The target is Gypsy retrotransposon integrase-like protein 1 from Plakobranchidae, or possibly one domain of it. The site combines a largely hydrophobic set of strands with a proline-rich loop and nearby acidic residues.

Target sequence: MVPRVPLEKVPLVDFPFKRVALDIVGPINPPSEAGHRFILTLIDYATRYAEAVPLRKIDTETVAEALVDIYSRLGVPEEVLSDQGTQFMSDCMKEVCRLLGIK

Starting antibody Fv: VH: QVKLVESGGGVVQPGRSLRLSCEASGFNGRVYHDHWVRQAPGKGLEWVAVILSIDGGTYYADSVKGRFTISRDNSKNTVFMQMDSLRAEDTAVYYCHRIEYRRRSQLHYWGQGTLVTVSS VL: DIQMTQSPSTLSASVGDRVTITCRASQSISNDLAWYQQKAGKAPKLLIYKASTLYSGVPSRFSGSGSETDFTLTISSLQPDDVATYYCQQTEEVPWTFGQGTKVEIK

Co-folded model of the target and the binder:
Amino acid sequence: MVPRVPLEKVPLVDFPFKRVALDIVGPINPPSEAGHRFILTLIDYATRYAEAVPLRKIDTETVAEALVDIYSRLGVPEEVLSDQGTQFMSDCMKEVCRLLGIK
Amino acid sequence: QVKLVESGGGVVQPGRSLRLSCEASGFNGRVYHDHWVRQAPGKGLEWVAVILSIDGGTYYADSVKGRFTISRDNSKNTVFMQMDSLRAEDTAVYYCHRIEYRRRSQLHYWGQGTLVTVSS
Amino acid sequence: DIQMTQSPSTLSASVGDRVTITCRASQSISNDLAWYQQKAGKAPKLLIYKASTLYSGVPSRFSGSGSETDFTLTISSLQPDDVATYYCQQTEEVPWTFGQGTKVEIK
């Protein structure tokens, strides 16, 4: 039987998608064929891996849907760094929780 | 180190074709548009075409629609312009112009141009 | 297509002079306007984009102003290095049309 003694300390290594930076690029001109004028970029600090999701507009619902798409593939990060407005990011996080069914 | 280099210009007769290339090196941006801009000898600048990085969408000036085709080969970091049914009025220096979109800013890059001469 | 009308076509000024170039759009382009400098035999260089944003590395004597249909490029104190042709370009909608150019000379 495997002992159940918890490890006191694990080496602190940043794992993928622990901390991410969120930015919105745009508007671009001309827009894409589907009308995208903005791109949500999300960059993982640990790996420098980047996601780029085209957006038609930068409202709470559109950004939240893009974040859910990223998170469902890669996991939910522990920390999101952004210099978007604090209220806007709070509203986006509430919508992300609603879409994922989290309370 | 960021650099755009055009090639493929030359002298051709009316009705013939040329293919221009624009090779990009030193770039790591993800959101950019690649344009062709031309300048007839002694004249001003004229926008010709664009291809978008995000979806490969293309747009053309009316003067070249149906004759010119812009395309990209990402494995070679190269943008092309196939120019068919060339006319004397297509004689110009053709510039490759990249706009990289960053947060709150744009980065602009120009090649040095390649000359296309369409004459009998 | 959006027409861009620059004036003057040619401008001759002394070193140190304030130089003003205007660009008028045939319809509103918000602030989607760029200014370029082109020296003989060279590719254009961006000076200003979004009507008033100074591009990195461009001397602060250059400035842009205006919105909607009327735009201005200003050189606060003309230098010999500023002898060139200047173009405006609307970037609101394709085709991205240029003005006809303004040639700046030193007398």
């Amino acid at each position: 039987m495997v002992p159940r003694v918890p490890l006191e300390k694990v080496p602190l290594v940043d794992f993928p998608f622990k901390r991410v930076a969120l930015d919105i690029v745009g508007p671009i001109n001309p827009p894409s064929e589907a009308g995208h004028r903005f791109i949500l970029t999300l960059i993982d600090y640990a790996t420098r891996y980047a996601e780029a999701v085209p957006l038609r507009k930068i409202d709470t619902e559109t950004v939240a849907e893009a974040l859910v798409d990223i998170y469902s593939r890669l996991g939910v990060p522990e920390e999101v760094l952004s210099d978007q407005g604090t209220q806007f990011m709070s509203d986006c996080m509430k919508e992300v929780c609603r879409l994922l069914g989290i309370k | 180190q960021v650099k755009l280099v055009e090639s493929g210009g030359g002298v051709v007769q009316p009705g013939r074709s040329l293919r221009l290339s624009c090779e990009a090196s030193g770039f790591n941006g993800r959101v950019y548009h690649d344009h062709w801009v031309r300048q007839a000898p002694g004249k001003g600048l004229e926008w010709v075409a664009v291809i978008l990085s995000i979806d490969g969408g293309t747009y053309y000036a009316d003067s070249v629609k149906g004759r010119f085709t812009i395309s990209r080969d990402n494995s070679k970091n190269t943008v092309f312009m196939q120019m068919d049914s060339l006319r004397a009025e297509d004689t110009a220096v053709y510039y490759c112009h990249r706009i990289e979109y960053r947060r709150r800013s744009q980065l602009h890059y120009w090649g040095q141009g390649t000359l296309v001469t369409v004459s009998s | 297509d959006i027409q861009m009308t620059q004036s003057p076509s040619t401008l001759s000024a002394s070193v140190g002079d304030r130089v003003t170039i205007t660009c008028r759009a045939s319809q509103s382009i918000s602030n989607d306007l760029a200014w370029y400098q082109q020296k003989a035999g060279k590719a254009p260089k961006l000076l200003i984009y979004k009507a008033s944003t100074l591009y990195s590395g461009v001397p602060s004597r250059f400035s842009g102003s205006g919105s909607e249909t009327d735009f201005t490029l200003t050189i606060s104190s003309l230098q010999p290095d500023d002898v060139a042709t200047y173009y405006c370009q609307q970037t609101e909608e394709v085709p991205w049309t240029f003005g006809q150019g303004t040639k700046v000379e030193i007398k």

All structures and effects described here are computed, not measured. Heavy- and light-chain residues carry the prefixes H: and L:, and target residues carry none. Numbering is sequential along each chain. Each variant is made from, and compared with, the reference: the best design so far, initially the starting Fv.

What is the expected affinity change for the H:R30→D/H:H33→Y variant?

Result: A large decrease. In the reference's CDR-H1, H:R30 rests against A50, while H:H33 lies along I28, N29 and P30 and hydrogen-bonds to the N29 backbone. The variant cannot be placed reliably. Aspartate may suit the nonpolar strand poorly, or tyrosine may crowd the loop.

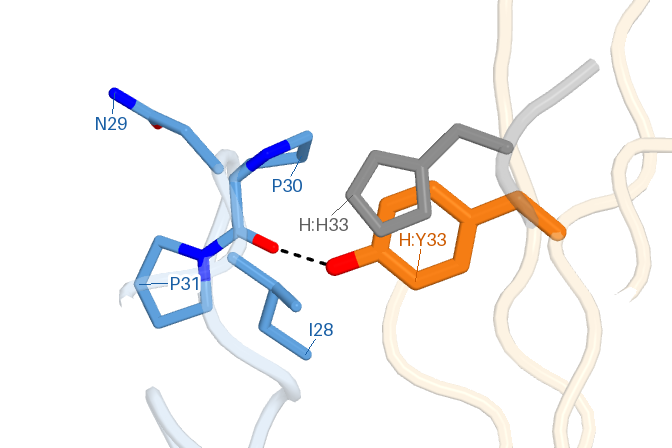
H:H33→Y beside target I28, N29, P30 and P31, with the old side chain gray, the new one orange and target residues blue. Here and below, any dashes link polar atoms that lie close in one sampled model; the text follows the consensus of the predictions, so the two can differ.

Would the L:T91→N/L:V94→P variant be predicted to bind less well than the reference?

Result: Yes, far less well. In CDR-L3, the backbone of L:T91 hydrogen-bonds to N29, and L:V94 touches P30. With both swaps, the binding position becomes uncertain. Proline restricts the backbone and could reshape this CDR, but the pair does not separate the two effects.

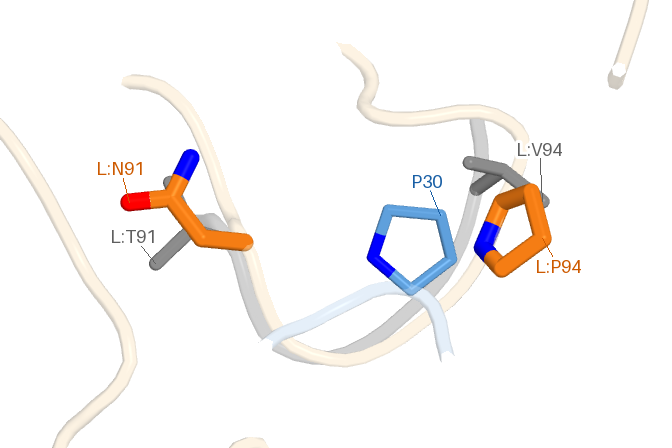
L:T91→N/L:V94→P with target P30.

Following H:Y101→W, how does predicted binding compare with the reference?

Result: It is worse. H:Y101, in CDR-H3, leans on I28 and hydrogen-bonds to the N29 backbone. Tryptophan is also aromatic, but it is bulkier and lacks the hydroxyl, which may explain why no dependable arrangement emerges in this setting.

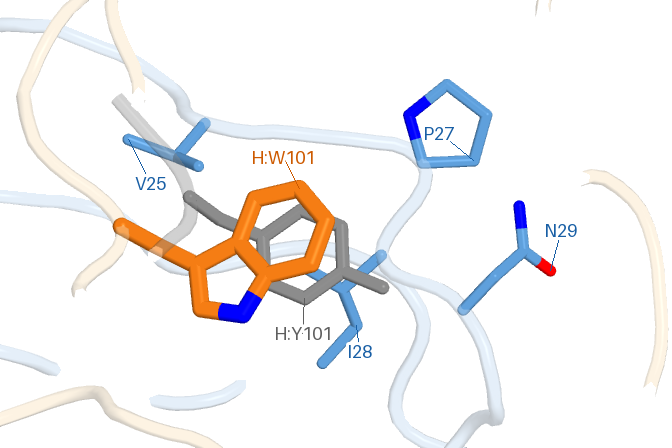
H:Y101→W near target V25, P27, I28 and N29.

What affinity change is expected for H:R30→I?

Result: An increase. Arginine contacts only A50, whereas isoleucine nestles against T41, I43 and A50. A branched hydrocarbon probably suits this mostly nonpolar strand surface better than a long, charged chain. Elsewhere, H:R103 gains a hydrogen bond to the D83 backbone and H:L52 loosens from S32. This variant becomes the reference.

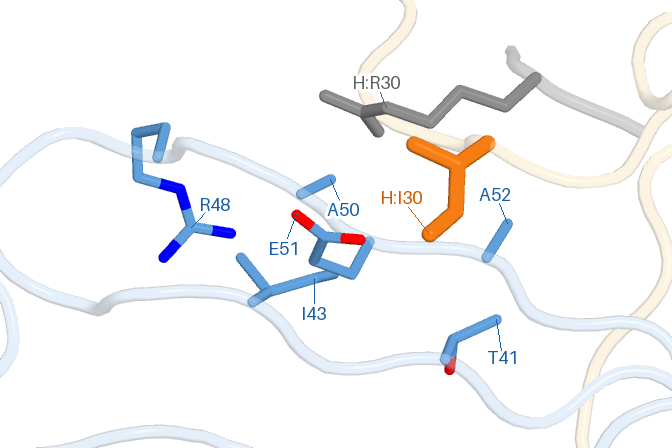
H:R30→I among target T41, I43, R48, A50, E51 and A52.

Would H:I30→G/H:L52→T be expected to weaken binding?

Result: Yes, greatly, and the model finds no trustworthy complex. Glycine removes the side chain that covers T41, I43 and A50. H:L52, in CDR-H2, only grazes P30, P31 and S32, so losing isoleucine seems the likelier cause, though neither swap is tested alone.

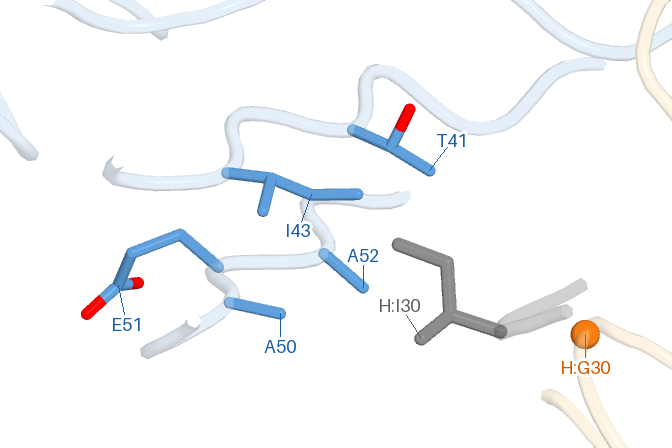
H:I30→G with target T41, I43, A50, E51 and A52.

After H:Y101→V, how does the binder compare in predicted binding?

Result: It binds far worse. In the current reference, the tyrosine spans P27 and I28 and bonds to the N29 backbone. Valine is short and has no polar group, so it probably cannot do both jobs. The variant's placement is unresolved.

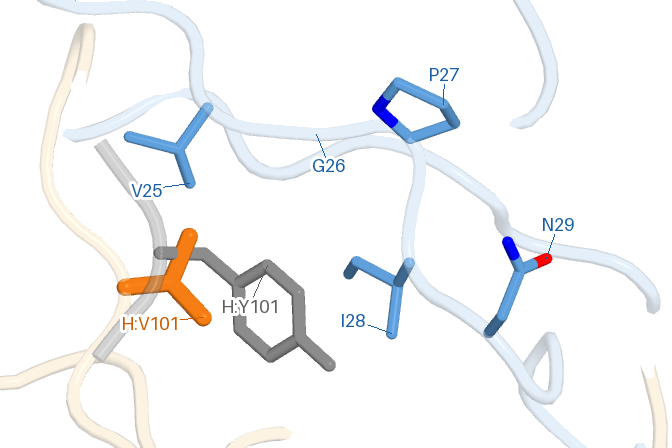
H:Y101→V beside target V25, G26, P27, I28 and N29.

What is the expected affinity change for L:T91→N on its own?

Result: None to speak of, and the reference stays. The backbone hydrogen bond to N29 gives way to a glancing contact, and H:R103 loses its bond to the D83 backbone, yet neither appears essential. This casts suspicion on L:V94→P in the earlier pair, although that variant had a different background.

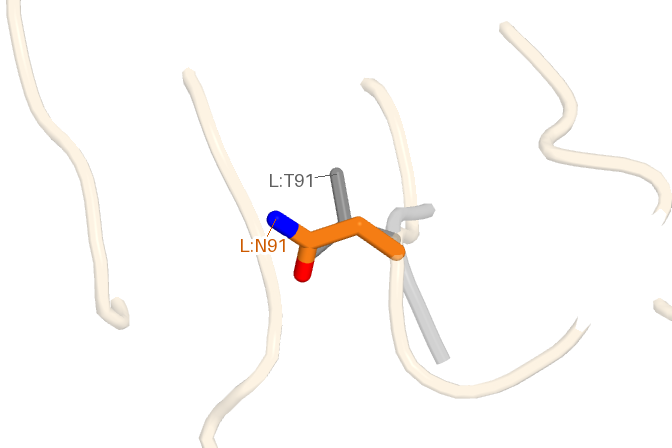
L:T91→N, with no target residue close enough to be drawn.

Is the H:H33→L/H:Y101→N variant predicted to bind less well than the reference?

Result: Yes, much less well. Both original rings press against the target loop around I28 and hydrogen-bond to the N29 backbone. Leucine's side chain cannot form such a bond, and asparagine offers little surface for packing. No reliable complex is obtained, and either swap could be responsible.

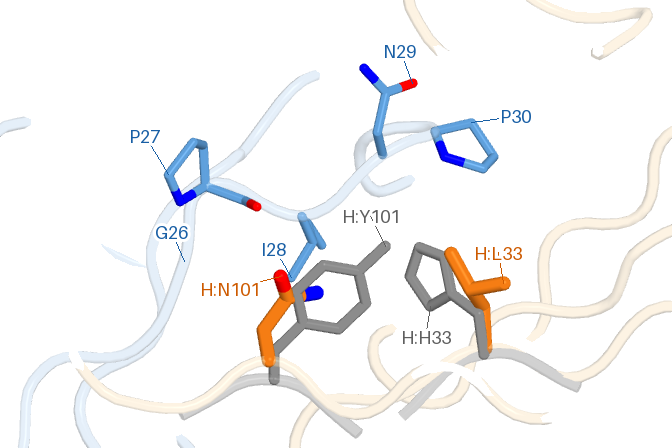
H:H33→L/H:Y101→N laid onto the earlier design's pose, with target G26, P27, I28, N29 and P30.

Following H:N28→D/H:Y101→E, how does modelled binding compare?

Result: It is worse. Position H:28 makes no lasting target contact with either residue. Glutamate at H:101 still reaches I28 but gives up P27 and the N29 backbone bond, while H:H33 loses its hold on I28 and N29. A weaker grip on the loop plausibly explains the decline, though the added negative charges may also matter.

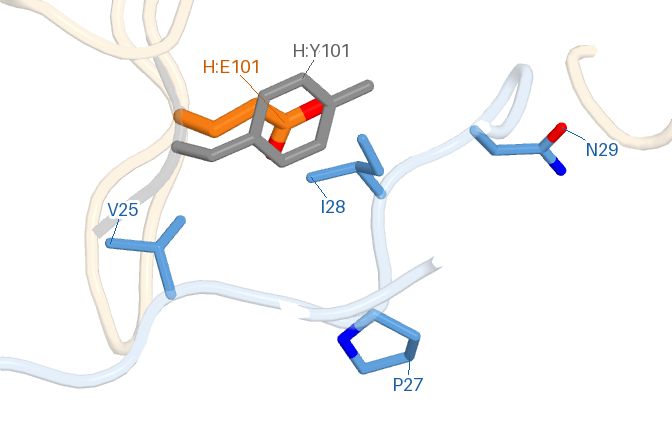
H:Y101→E near target V25, P27, I28 and N29.

What affinity change is predicted for H:Y101→I/H:R103→Q?

Result: A large decrease, with no credible binding position. Besides removing the tyrosine from the loop, this pair alters the CDR-H3 arginine that lies against D83 and Q84 and bonds to the D83 backbone. Glutamine is polar but lacks the positive charge that complements aspartate. The two losses cannot be weighed separately here.

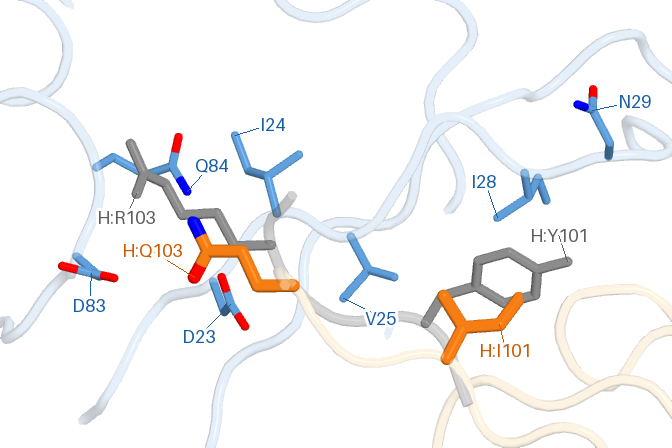
H:Y101→I/H:R103→Q with target D23, I24, V25, I28, N29, D83 and Q84.

Would H:R103→L be expected to bind less well than the reference?

Result: Yes, far less well. Leucine still touches D83, but the Q84 contact and the hydrogen bond to the D83 backbone disappear. Since L:T91→N loses that bond at little cost, the likelier problem is replacing a positive charge with a hydrocarbon beside an acidic residue.

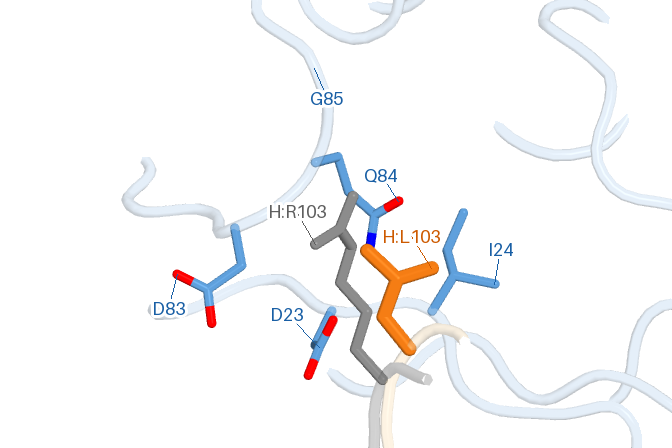
H:R103→L beside target D23, I24, D83, Q84 and G85.

With H:Y101→G, how does the binder compare in predicted binding?

Result: It binds far worse, and its position on the target is doubtful. Glycine leaves no side chain to cover P27 and I28 or reach N29, and it may make CDR-H3 more flexible. Together with the valine result, this suggests that the position needs substantial bulk.

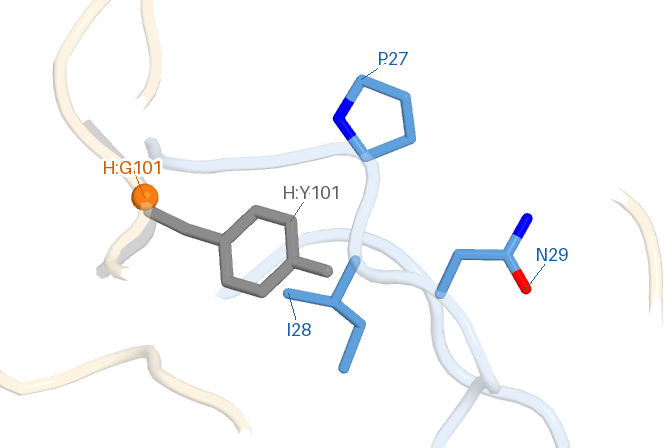
H:Y101→G laid onto the earlier design's pose, with target P27, I28 and N29.

What is the expected affinity change for H:H33→Y/H:Y101→T?

Result: A large decrease. One ring that grips the loop around N29 grows, while the other is replaced by a small side chain, and the model cannot settle on a complex. Threonine has a hydroxyl but probably lacks tyrosine's reach. H:H33→Y is never tested alone, so its share remains unclear.

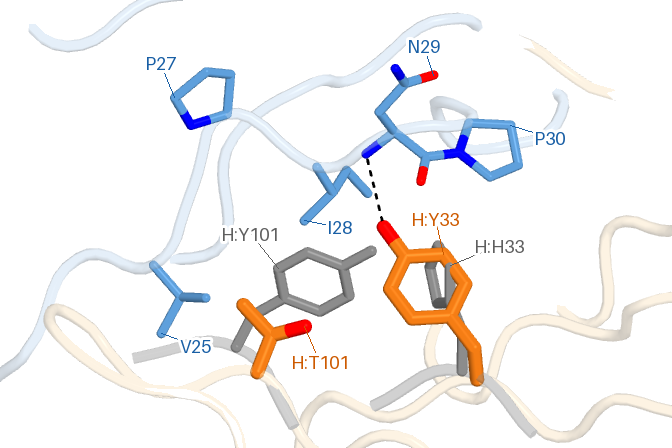
H:H33→Y/H:Y101→T near target V25, P27, I28, N29 and P30.

Would the H:Y101→W/H:R104→N variant be predicted to bind less well than the reference?

Result: No, it would bind better. Tryptophan lies against I28 and N29, giving up tyrosine's P27 contact and hydrogen bond. H:R104 has no persistent target contact, but H:N104 forms a backbone-to-backbone hydrogen bond with G26, as does H:R102. CDR-H3 may now sit better along the target's main chain. Tryptophan alone lowered predicted binding in the starting Fv, so its effect seems to depend on context, whether H:N104, H:I30 or both. Both swaps enter the reference.

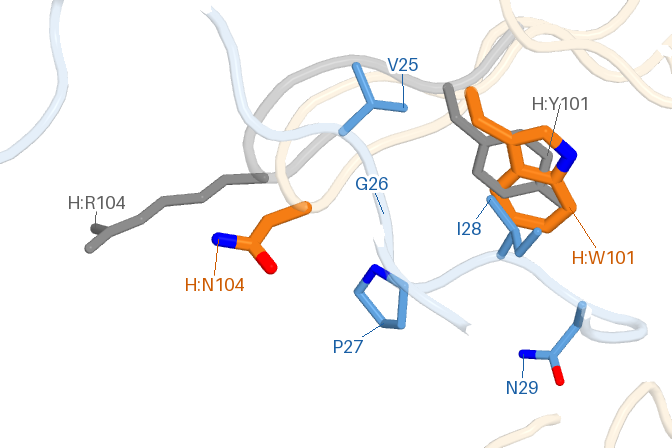
H:Y101→W/H:R104→N beside target V25, G26, P27, I28 and N29.

Following H:V50→W/H:T58→H, how does predicted binding compare?

Result: It is better. In CDR-H2, tryptophan takes over valine's contact with P30, and aromatic rings often stack well on proline. Position H:58 has no regular target contact before or after. H:H33 shifts its hydrogen bond from the backbone of N29 to that of P30, and H:L52 gains I28 and S32, while H:I54 and H:D55 leave S32. Tryptophan is the more obvious contributor, but it is not isolated. Both swaps are carried forward.

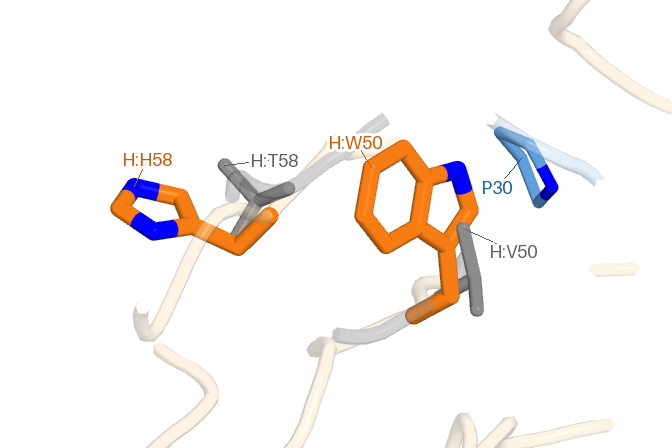
H:V50→W/H:T58→H with target P30.

What affinity change is expected for H:S53→L/L:T91→H?

Result: A large decrease. Neither residue at H:53 holds a target contact. L:H91 keeps the backbone hydrogen bond to N29 and adds a further bond to that residue. H:H33 switches back from the P30 backbone to N29, H:L52 trades I28 for P30, H:I54 gains P54, and H:I30 loses A50. These mixed shifts do not clearly explain so large a drop, but they show that an extra hydrogen bond is no guarantee of improvement.

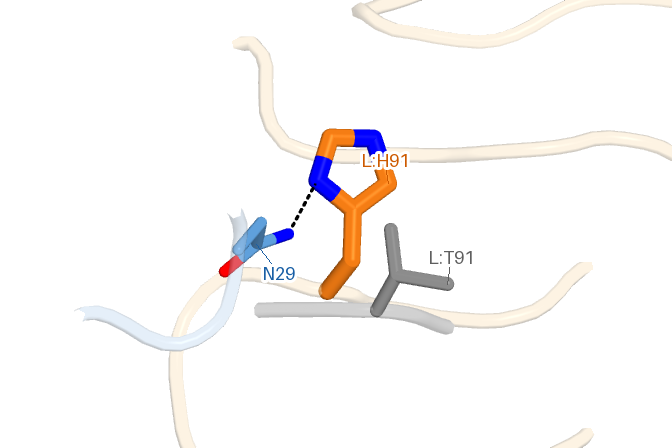
L:T91→H beside target N29.

The best design overall carries H:R30→I/H:V50→W/H:T58→H/H:Y101→W/H:R104→N. It is predicted to bind far better than the starting Fv, and its interface is modelled with confidence.

Final sequence: VH: QVKLVESGGGVVQPGRSLRLSCEASGFNGIVYHDHWVRQAPGKGLEWVAWILSIDGGHYYADSVKGRFTISRDNSKNTVFMQMDSLRAEDTAVYYCHRIEWRRNSQLHYWGQGTLVTVSS VL: DIQMTQSPSTLSASVGDRVTITCRASQSISNDLAWYQQKAGKAPKLLIYKASTLYSGVPSRFSGSGSETDFTLTISSLQPDDVATYYCQQTEEVPWTFGQGTKVEIK

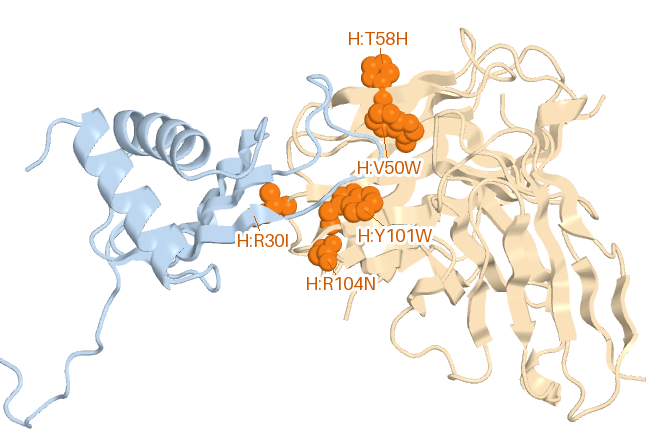
The whole final complex, with the target pale blue, the binder pale orange and side chains that differ from the start as orange spheres.

For this target, the predictions favor nonpolar cover over the strands: isoleucine at H:30 against T41, I43 and A50, supported by H:V31 on V25 and I39, and H:I54 on I39 and A52. Around the loop from I28 to P30, they favor rings: histidine at H:33, tryptophan at H:50 (tested only with H:H58), the unchanged L:W96, and a large aromatic at H:101. That aromatic is tyrosine or, alongside H:N104 and H:I30, tryptophan, an arrangement in which the CDR-H3 backbone bonds to G26. Near D83, they favor the positively charged arginine at H:103.

The predictions argue against small side chains at H:101 and leucine at H:103. With less certainty, because these swaps come only in pairs, they also disfavor glycine or aspartate at H:30, tyrosine or leucine at H:33, glutamate at H:101, proline at L:94, and the combination of H:L53 with L:H91.